# A nanobody at the aspartate-bearing helix of a TIR domain

An aspartate sits on a helix of this target, a TIR domain-containing protein from unclassified Acidobacteriota, and a nanobody's CDR2 loop gathers around it. The structures and binding changes described here all come from computation, with nothing measured.

Target: MSYKAFVSSTVKDIDLARDLAQRLEGAGIKVNAVDKAAASGEVISTKIKRALTEADEVFVILTQESLDNSNLMFEIGAASSLRKRITPIVVGLEPGELPSIIRNLKYVRYPDVGKYIEGLERQAKAA

Starting nanobody: QVQLQESGGGLVQAGGSLRLSCAASGNTYRFLGAGWYRQAPGKEREFVAAILYFGSTKYADSVKGRFTISRDNAKNTVYLQMNSLKPEDTAVYYCASRRGRYWGQGTQVTVSS

Folding the sequences together gives this model.
Amino acid sequence: MSYKAFVSSTVKDIDLARDLAQRLEGAGIKVNAVDKAAASGEVISTKIKRALTEADEVFVILTQESLDNSNLMFEIGAASSLRKRITPIVVGLEPGELPSIIRNLKYVRYPDVGKYIEGLERQAKAA
Amino acid sequence: QVQLQESGGGLVQAGGSLRLSCAASGNTYRFLGAGWYRQAPGKEREFVAAILYFGSTKYADSVKGRFTISRDNAKNTVYLQMNSLKPEDTAVYYCASRRGRYWGQGTQVTVSS
């Protein structure tokens, strides 16, 4: 219960978000929400806002289908304004296909998530 | 571009087993979720099973308990272990990437009574 994650995706990619959440929970990371990005102008529920605020890290699933999704970009912006650790998880995209906001972040390719989690575990032990 | 190649099909008696393989090549970082579909003569192509990169699976009800999908991520390969085969499992089996973006050529499975 010590390290909490929030996983965000578009509706079309919720399967990948759930698959990632399973992997994270298998490593002892609490996934306090798996969320589809809210439509632009819609009010994010109180439960989702709380889950985002309480998270230590925000994972965002990015696929070719999500690049034009303004709702997902808005959720990244919201997490950034809360000064959250944001880790984009890139699925089948070339670096040149990434929006500039994503290229400015330390992103991880989907197959490399296991290595990323090992790094998190080492940081926790060194603290 | 991902290329998918199925293998392992053939003729088998009812009650028997086969293991299908789907090997991916090309831009394999795009091969993160895959599944099997089948098409019997005169029927629509139907979903059989799917697996995502970290092991989440889904099965059609007609094969649940008899078929097992698995993957070897190091080899970019997805497997379908088919046990307790029935004549109604006779079909061409296709491997497909997530969302059906890439398809293999198909492998024939024939289950004799």

That aspartate is the target's Asp19. CDR1 lies near the target's Val91 and Gly92, while CDR3 reaches its Lys12, Asp13 and Glu65. Numbering is sequential along each chain, with no antibody scheme applied. Each candidate changes the binder and is compared with the reference, the best design so far.

## The helix face and CDR1

If leucine 52 to tryptophan is engineered into this binder, the target is predicted to find it a tighter partner. Leucine rests against the target's Asp15 and Asp19. Tryptophan keeps that packing and adds a hydrogen bond to Asp15, so its broad ring and NH donor probably suit this acidic surface. This becomes the reference.

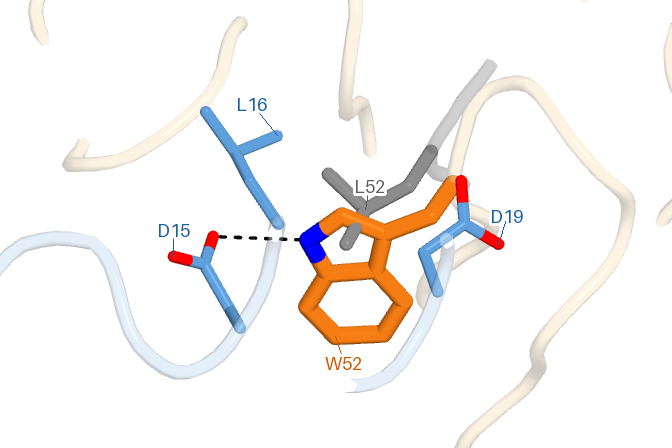
Leucine 52 to tryptophan beside the target's Asp15, Leu16 and Asp19, with the old side chain gray, the new one orange and target residues blue. These views use one predicted model apiece and draw its polar contacts as dashes; the description keeps to bonds found in a majority of the models.

Computationally, the binder carrying arginine 30 to serine and leucine 32 to isoleucine binds more favorably than the reference. In that reference Arg30 only grazes the target's Gly92, as serine now does. Isoleucine meets the same greasy target patch as leucine: Leu16, Val91 and Tyr110. The contacts don't explain the gain, and both changes carry forward.

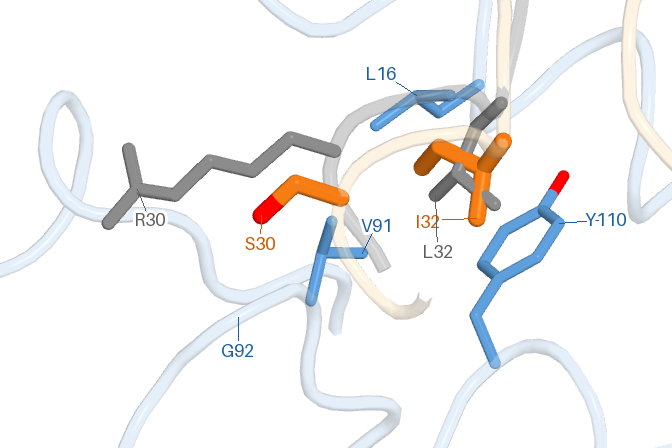
Arginine 30 to serine and leucine 32 to isoleucine, with the target's Leu16, Val91, Gly92 and Tyr110.

## The CDR2 turn and its neighbors

Predicted binding after tyrosine 53 to arginine, glycine 55 to tyrosine, serine 56 to glutamate and arginine 99 to valine is far worse than the reference's. No reliable bound structure emerges. In the reference, Tyr53 lies against the target's Tyr110 and Pro111, Ser56 hydrogen-bonds to its Asp19 and Gln22, and Arg99 pairs with its Asp13. Blame can't be divided, and the set is dropped.

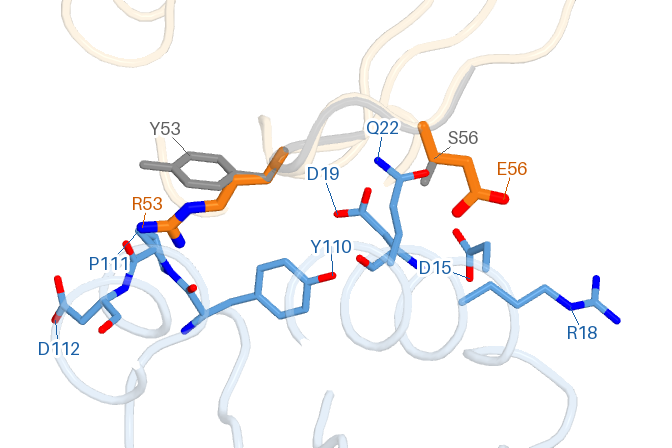
Tyrosine 53 to arginine and serine 56 to glutamate, laid onto the earlier pose near the target's Asp19, Gln22, Tyr110 and Pro111.

With glycine 55 to glutamate, the target is expected to find the binder a much looser partner. Both residues merely brush the target's Asp19 and Gln22, though the binder's Phe54 loses a backbone hydrogen bond to Gln22. The turn may need glycine's flexibility, and a negative charge near Asp19 could add repulsion. Glycine stays.

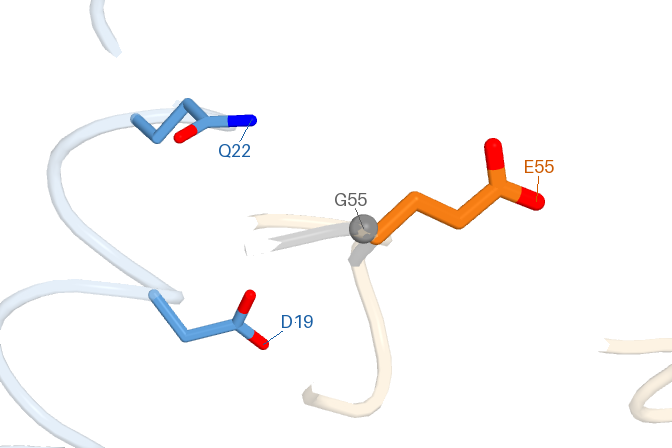
Glycine 55 to glutamate beside the target's Asp19 and Gln22.

The candidate carrying tyrosine 29 to valine, glycine 33 to alanine, serine 56 to histidine and glycine 100 to alanine compares favorably with the reference in the model. Position 29 moves from the target's Arg109 and Pro111 to its Val91 and Gly92. Histidine gives up serine's side-chain hydrogen bonds but keeps the packing and backbone bond to the target's Asp19, which Gly55 now also bonds through its backbone. Neither alanine makes steady contact. No single change can take the credit, and all four enter the reference.

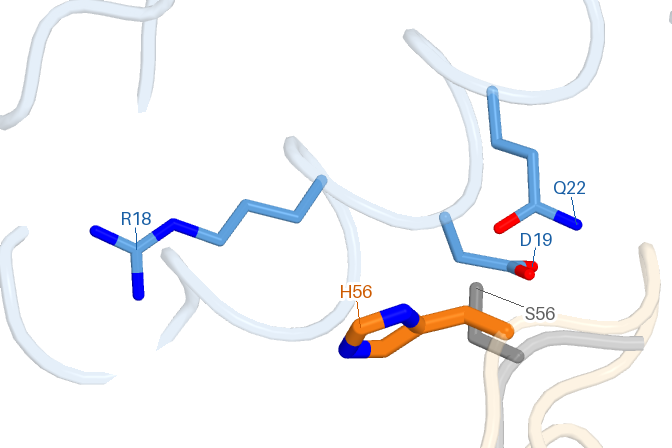
Serine 56 to histidine beside the target's Arg18, Asp19 and Gln22.

## The CDR2 aromatics

Modelled binding after tryptophan 52 to glycine is far worse, with no dependable placement on the target. Glycine has nothing to cover the target's Asp15 and Asp19 or to replace the ring's hydrogen bond. Together with the leucine result, this suggests that the position needs bulk and benefits from a donor. Tryptophan is kept.

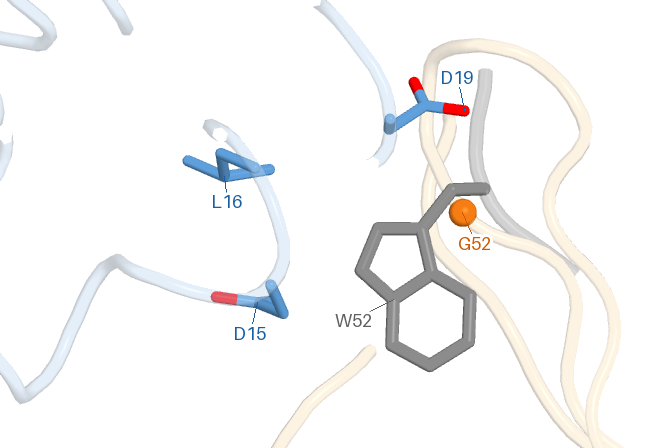
Tryptophan 52 to glycine, laid onto the earlier pose by the target's Asp15, Leu16 and Asp19.

Engineer in phenylalanine 54 to threonine, and the target is predicted to find a far looser partner. The reference's ring nestles among the target's Asp19, Arg23, Tyr110 and Val113, whereas this candidate finds no convincing way to dock. Threonine is probably too short to fill that space, and it is set aside.

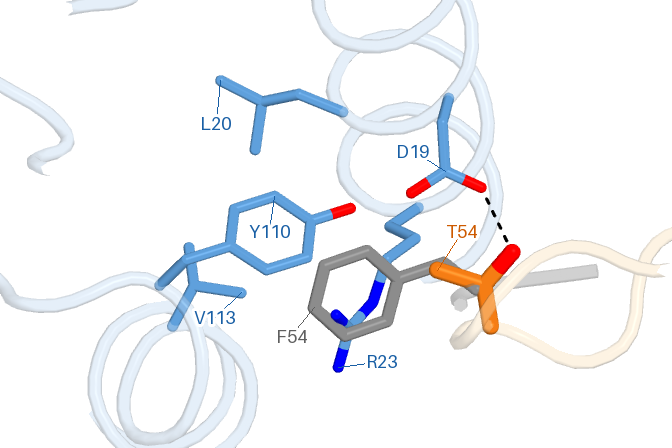
Phenylalanine 54 to threonine among the target's Asp19, Leu20, Arg23, Tyr110 and Val113.

Computationally, the binder carrying phenylalanine 54 to isoleucine also fares far worse than the reference. Its bound position is again uncertain. Isoleucine is hydrophobic but branched, so the space between the target's Arg23 and Tyr110 seems to want a flat ring's shape and reach. Phe54 remains.

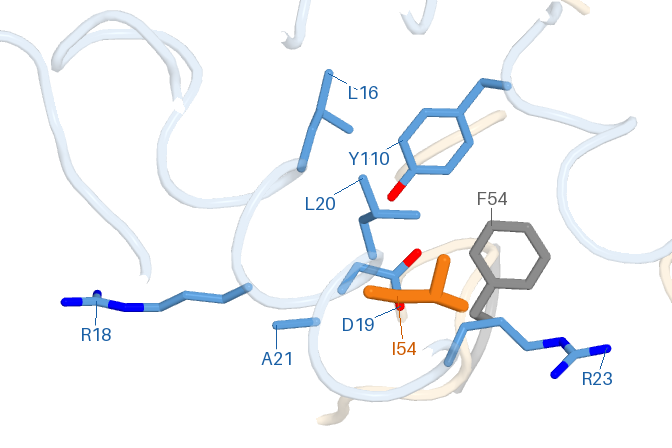
Phenylalanine 54 to isoleucine, laid onto the earlier pose near the target's Asp19, Leu20, Arg23 and Tyr110.

## The CDR3 arginines and nearby packing

Predicted binding after arginine 98 to methionine is on par with the reference's. Arginine forms salt bridges with the target's Asp13 and Asp15, bonds to its Lys12 backbone and rests on its Leu16. Methionine only skims the target's Leu16 and Val91. New packing by the binder's Ile32 and Trp52 may compensate, and exposed salt bridges often earn little because water competes for them. The reference stands.

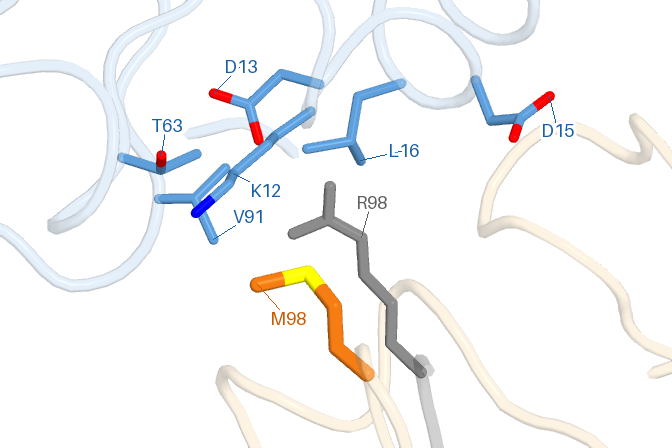
Arginine 98 to methionine near the target's Lys12, Asp13, Asp15, Leu16 and Val91.

Given tyrosine 53 to tryptophan, the target is expected to find an essentially unchanged partner. Either ring lies against the target's Tyr110 and Pro111, and the backbone bond to its Asp19 persists. The extra ring area appears to add nothing, so tyrosine stays.

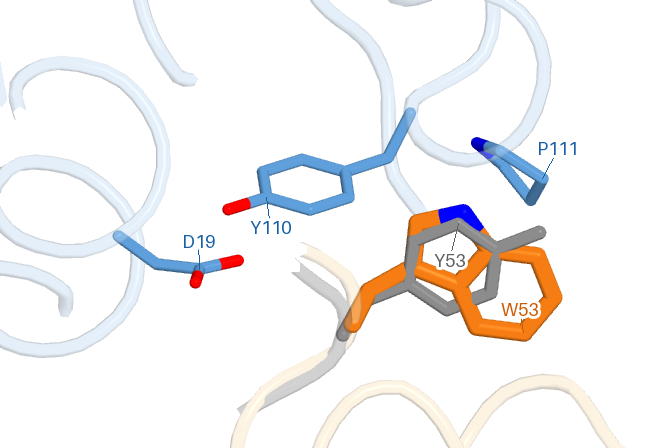
Tyrosine 53 to tryptophan with the target's Asp19, Tyr110 and Pro111.

The binder carrying glycine 55 to tyrosine and arginine 99 to asparagine is computed to bind far less favorably than the reference. Tyrosine preserves the backbone bond to the target's Asp19. Asparagine loses arginine's hold on the target's Lys12 and its salt bridges with Asp13 and Glu65. That loss could be responsible, but so could a strained turn at position 55. Neither change is kept.

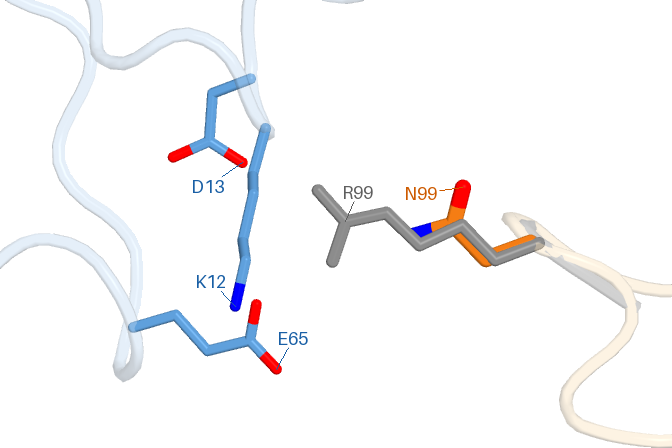
Arginine 99 to asparagine near the target's Lys12, Asp13 and Glu65.

Modelled binding after arginine 98 to threonine and arginine 99 to glycine is worse than the reference's. Neither new residue keeps steady contact, abandoning the arginines' links to the target's Lys12, Asp13, Asp15 and Glu65. Because position 98 tolerates methionine, suspicion leans toward position 99, though this pair can't settle it. Both arginines stay.

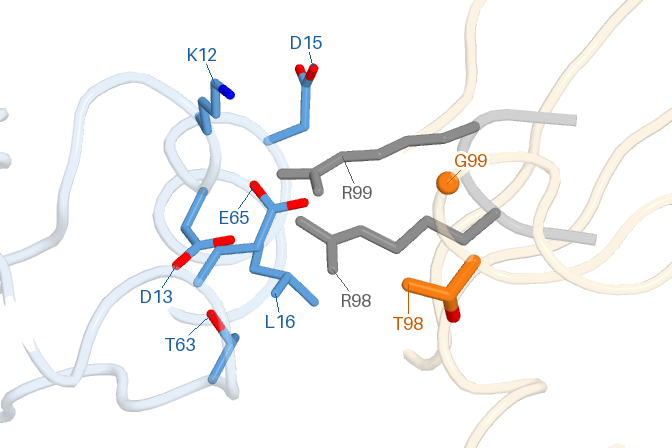
Arginine 98 to threonine and arginine 99 to glycine near the target's Lys12, Asp13, Asp15 and Glu65.

If arginine 98 to aspartate goes in alone, the target is predicted to find much the same partner. Despite the reversed charge, aspartate simply makes no lasting contact. The binder's Ile32 shifts from the target's Leu16 and Val91 toward its Tyr110 and Pro111, while Trp52 picks up Leu16. Arg98's salt bridges again look dispensable, but the reference is retained.

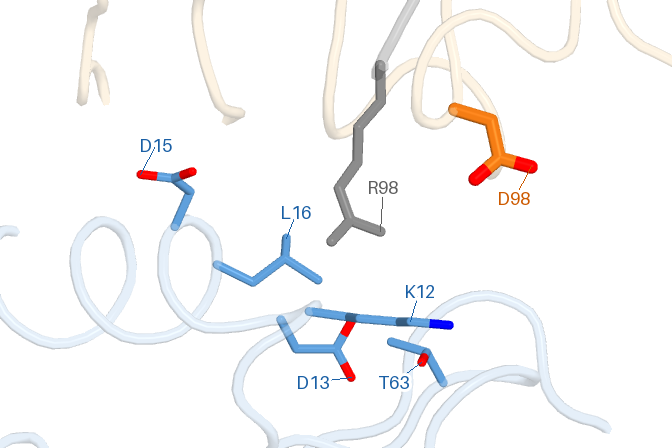
Arginine 98 to aspartate near the target's Lys12, Asp13, Asp15 and Leu16.

Computationally, the binder carrying isoleucine 32 to phenylalanine and arginine 99 to alanine compares very unfavorably with the reference. Phenylalanine adds the target's Tyr110 to isoleucine's contacts with Leu16 and Val91, while alanine loses all of Arg99's. The binder's Trp52 and Arg98 also release the target's Asp15, which Lys58 takes up. Crowding by the ring or loss of the arginine could explain the result, and both changes are discarded.

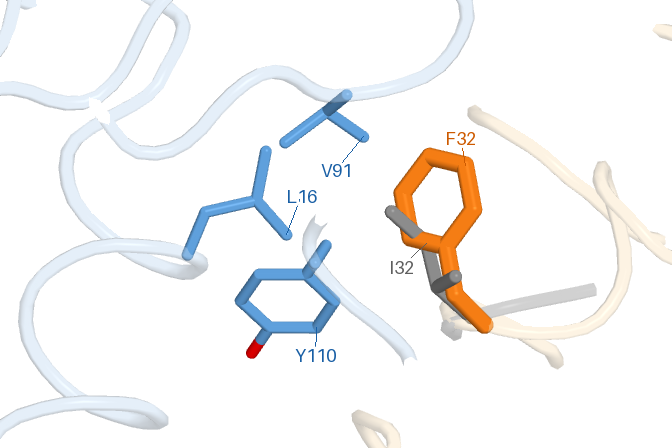
Isoleucine 32 to phenylalanine against the target's Leu16, Val91 and Tyr110.

## Side chains along CDR2

Predicted binding after tyrosine 53 to phenylalanine matches the reference's. Packing against the target's Tyr110 and Pro111 survives, as does the backbone bond to its Asp19, so the hydroxyl seems unnecessary. With no gain, Tyr53 remains.

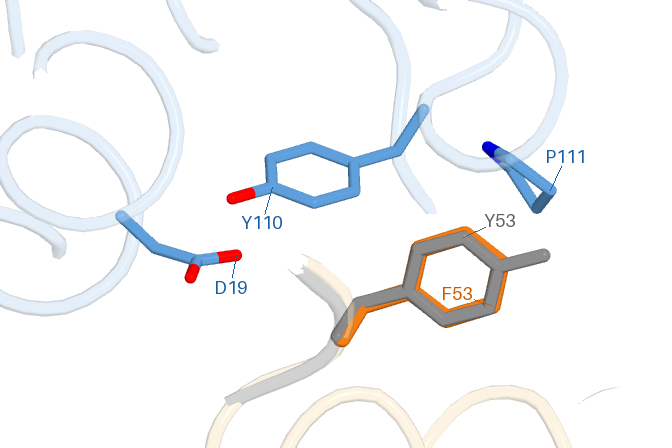
Tyrosine 53 to phenylalanine with the target's Asp19, Tyr110 and Pro111.

With histidine 56 to tryptophan, the target is expected to find about the same partner. The larger ring keeps histidine's contacts with the target's Asp19 and spreads onto its Asp15 and Arg18. More contact brings no clear reward, perhaps because the backbone bond does most of the work here. Histidine stays.

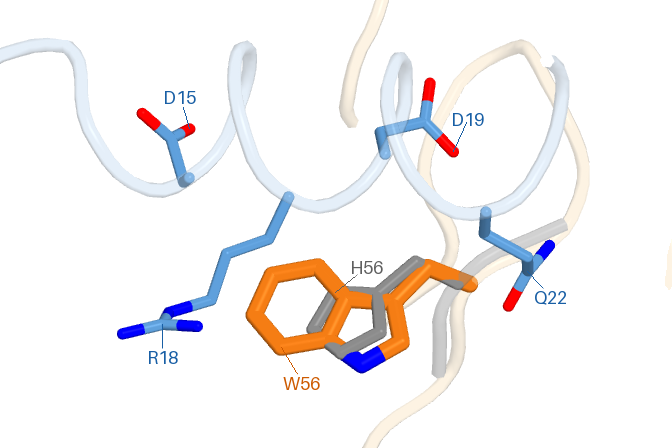
Histidine 56 to tryptophan beside the target's Asp15, Arg18, Asp19 and Gln22.

The binder carrying phenylalanine 54 to valine is computed to bind far less favorably than the reference. No trustworthy complex emerges. Like threonine and isoleucine, valine branches close to the backbone and probably cannot replace the ring's contacts with the target's Arg23, Tyr110 and Val113. Phenylalanine is kept.

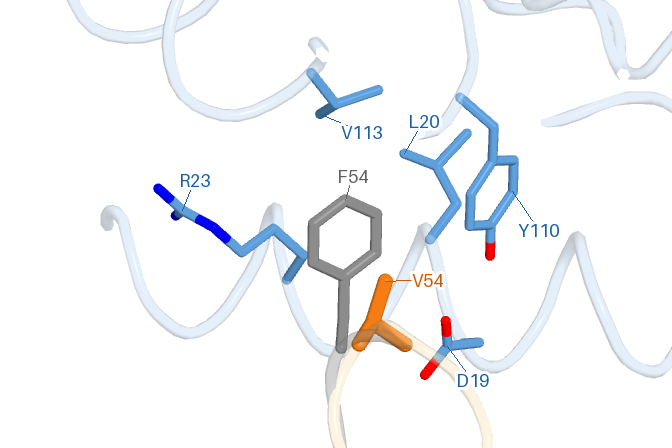
Phenylalanine 54 to valine, laid onto the earlier pose among the target's Asp19, Leu20, Arg23, Tyr110 and Val113.

## What this target wants

The best design combines Val29, Ser30, Ile32, Ala33, Trp52, His56 and Ala100. It is predicted to bind far better than the starting nanobody, with a confidently modelled interface.

Its sequence: QVQLQESGGGLVQAGGSLRLSCAASGNTVSFIAAGWYRQAPGKEREFVAAIWYFGHTKYADSVKGRFTISRDNAKNTVYLQMNSLKPEDTAVYYCASRRARYWGQGTQVTVSS

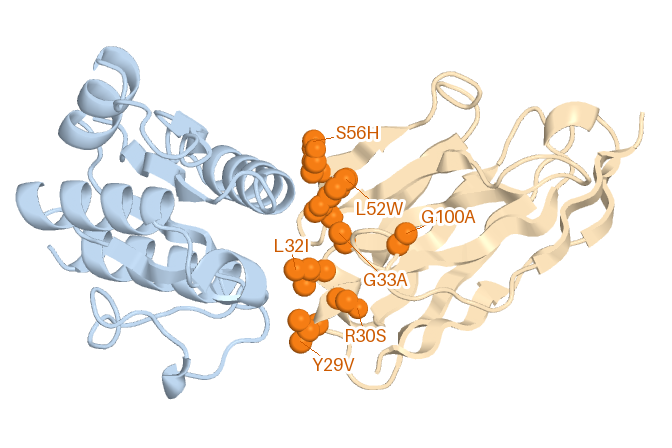
The whole final complex, with the target pale blue, the binder pale orange and side chains that differ from the start as orange spheres.

The predictions favor a CDR2 whose backbone, from position 53 through 56, hydrogen-bonds to the target's Asp19. They favor tryptophan at 52 to cover and bond with the target's Asp15, phenylalanine at 54 between its Arg23, Tyr110 and Val113, and glycine at 55. Any of the three aromatics tried serves at 53, and positions 56 and 98 allow some variety.

In CDR1, the preferred design places modest aliphatic side chains at 29 and 32 around the target's Val91. In CDR3, arginine at 99 looks worth keeping for the target's Asp13 and Glu65, although it is never changed alone. The predictions argue against stripping position 52 of its side chain, putting a branched residue in place of the ring at 54, or placing glutamate at 55.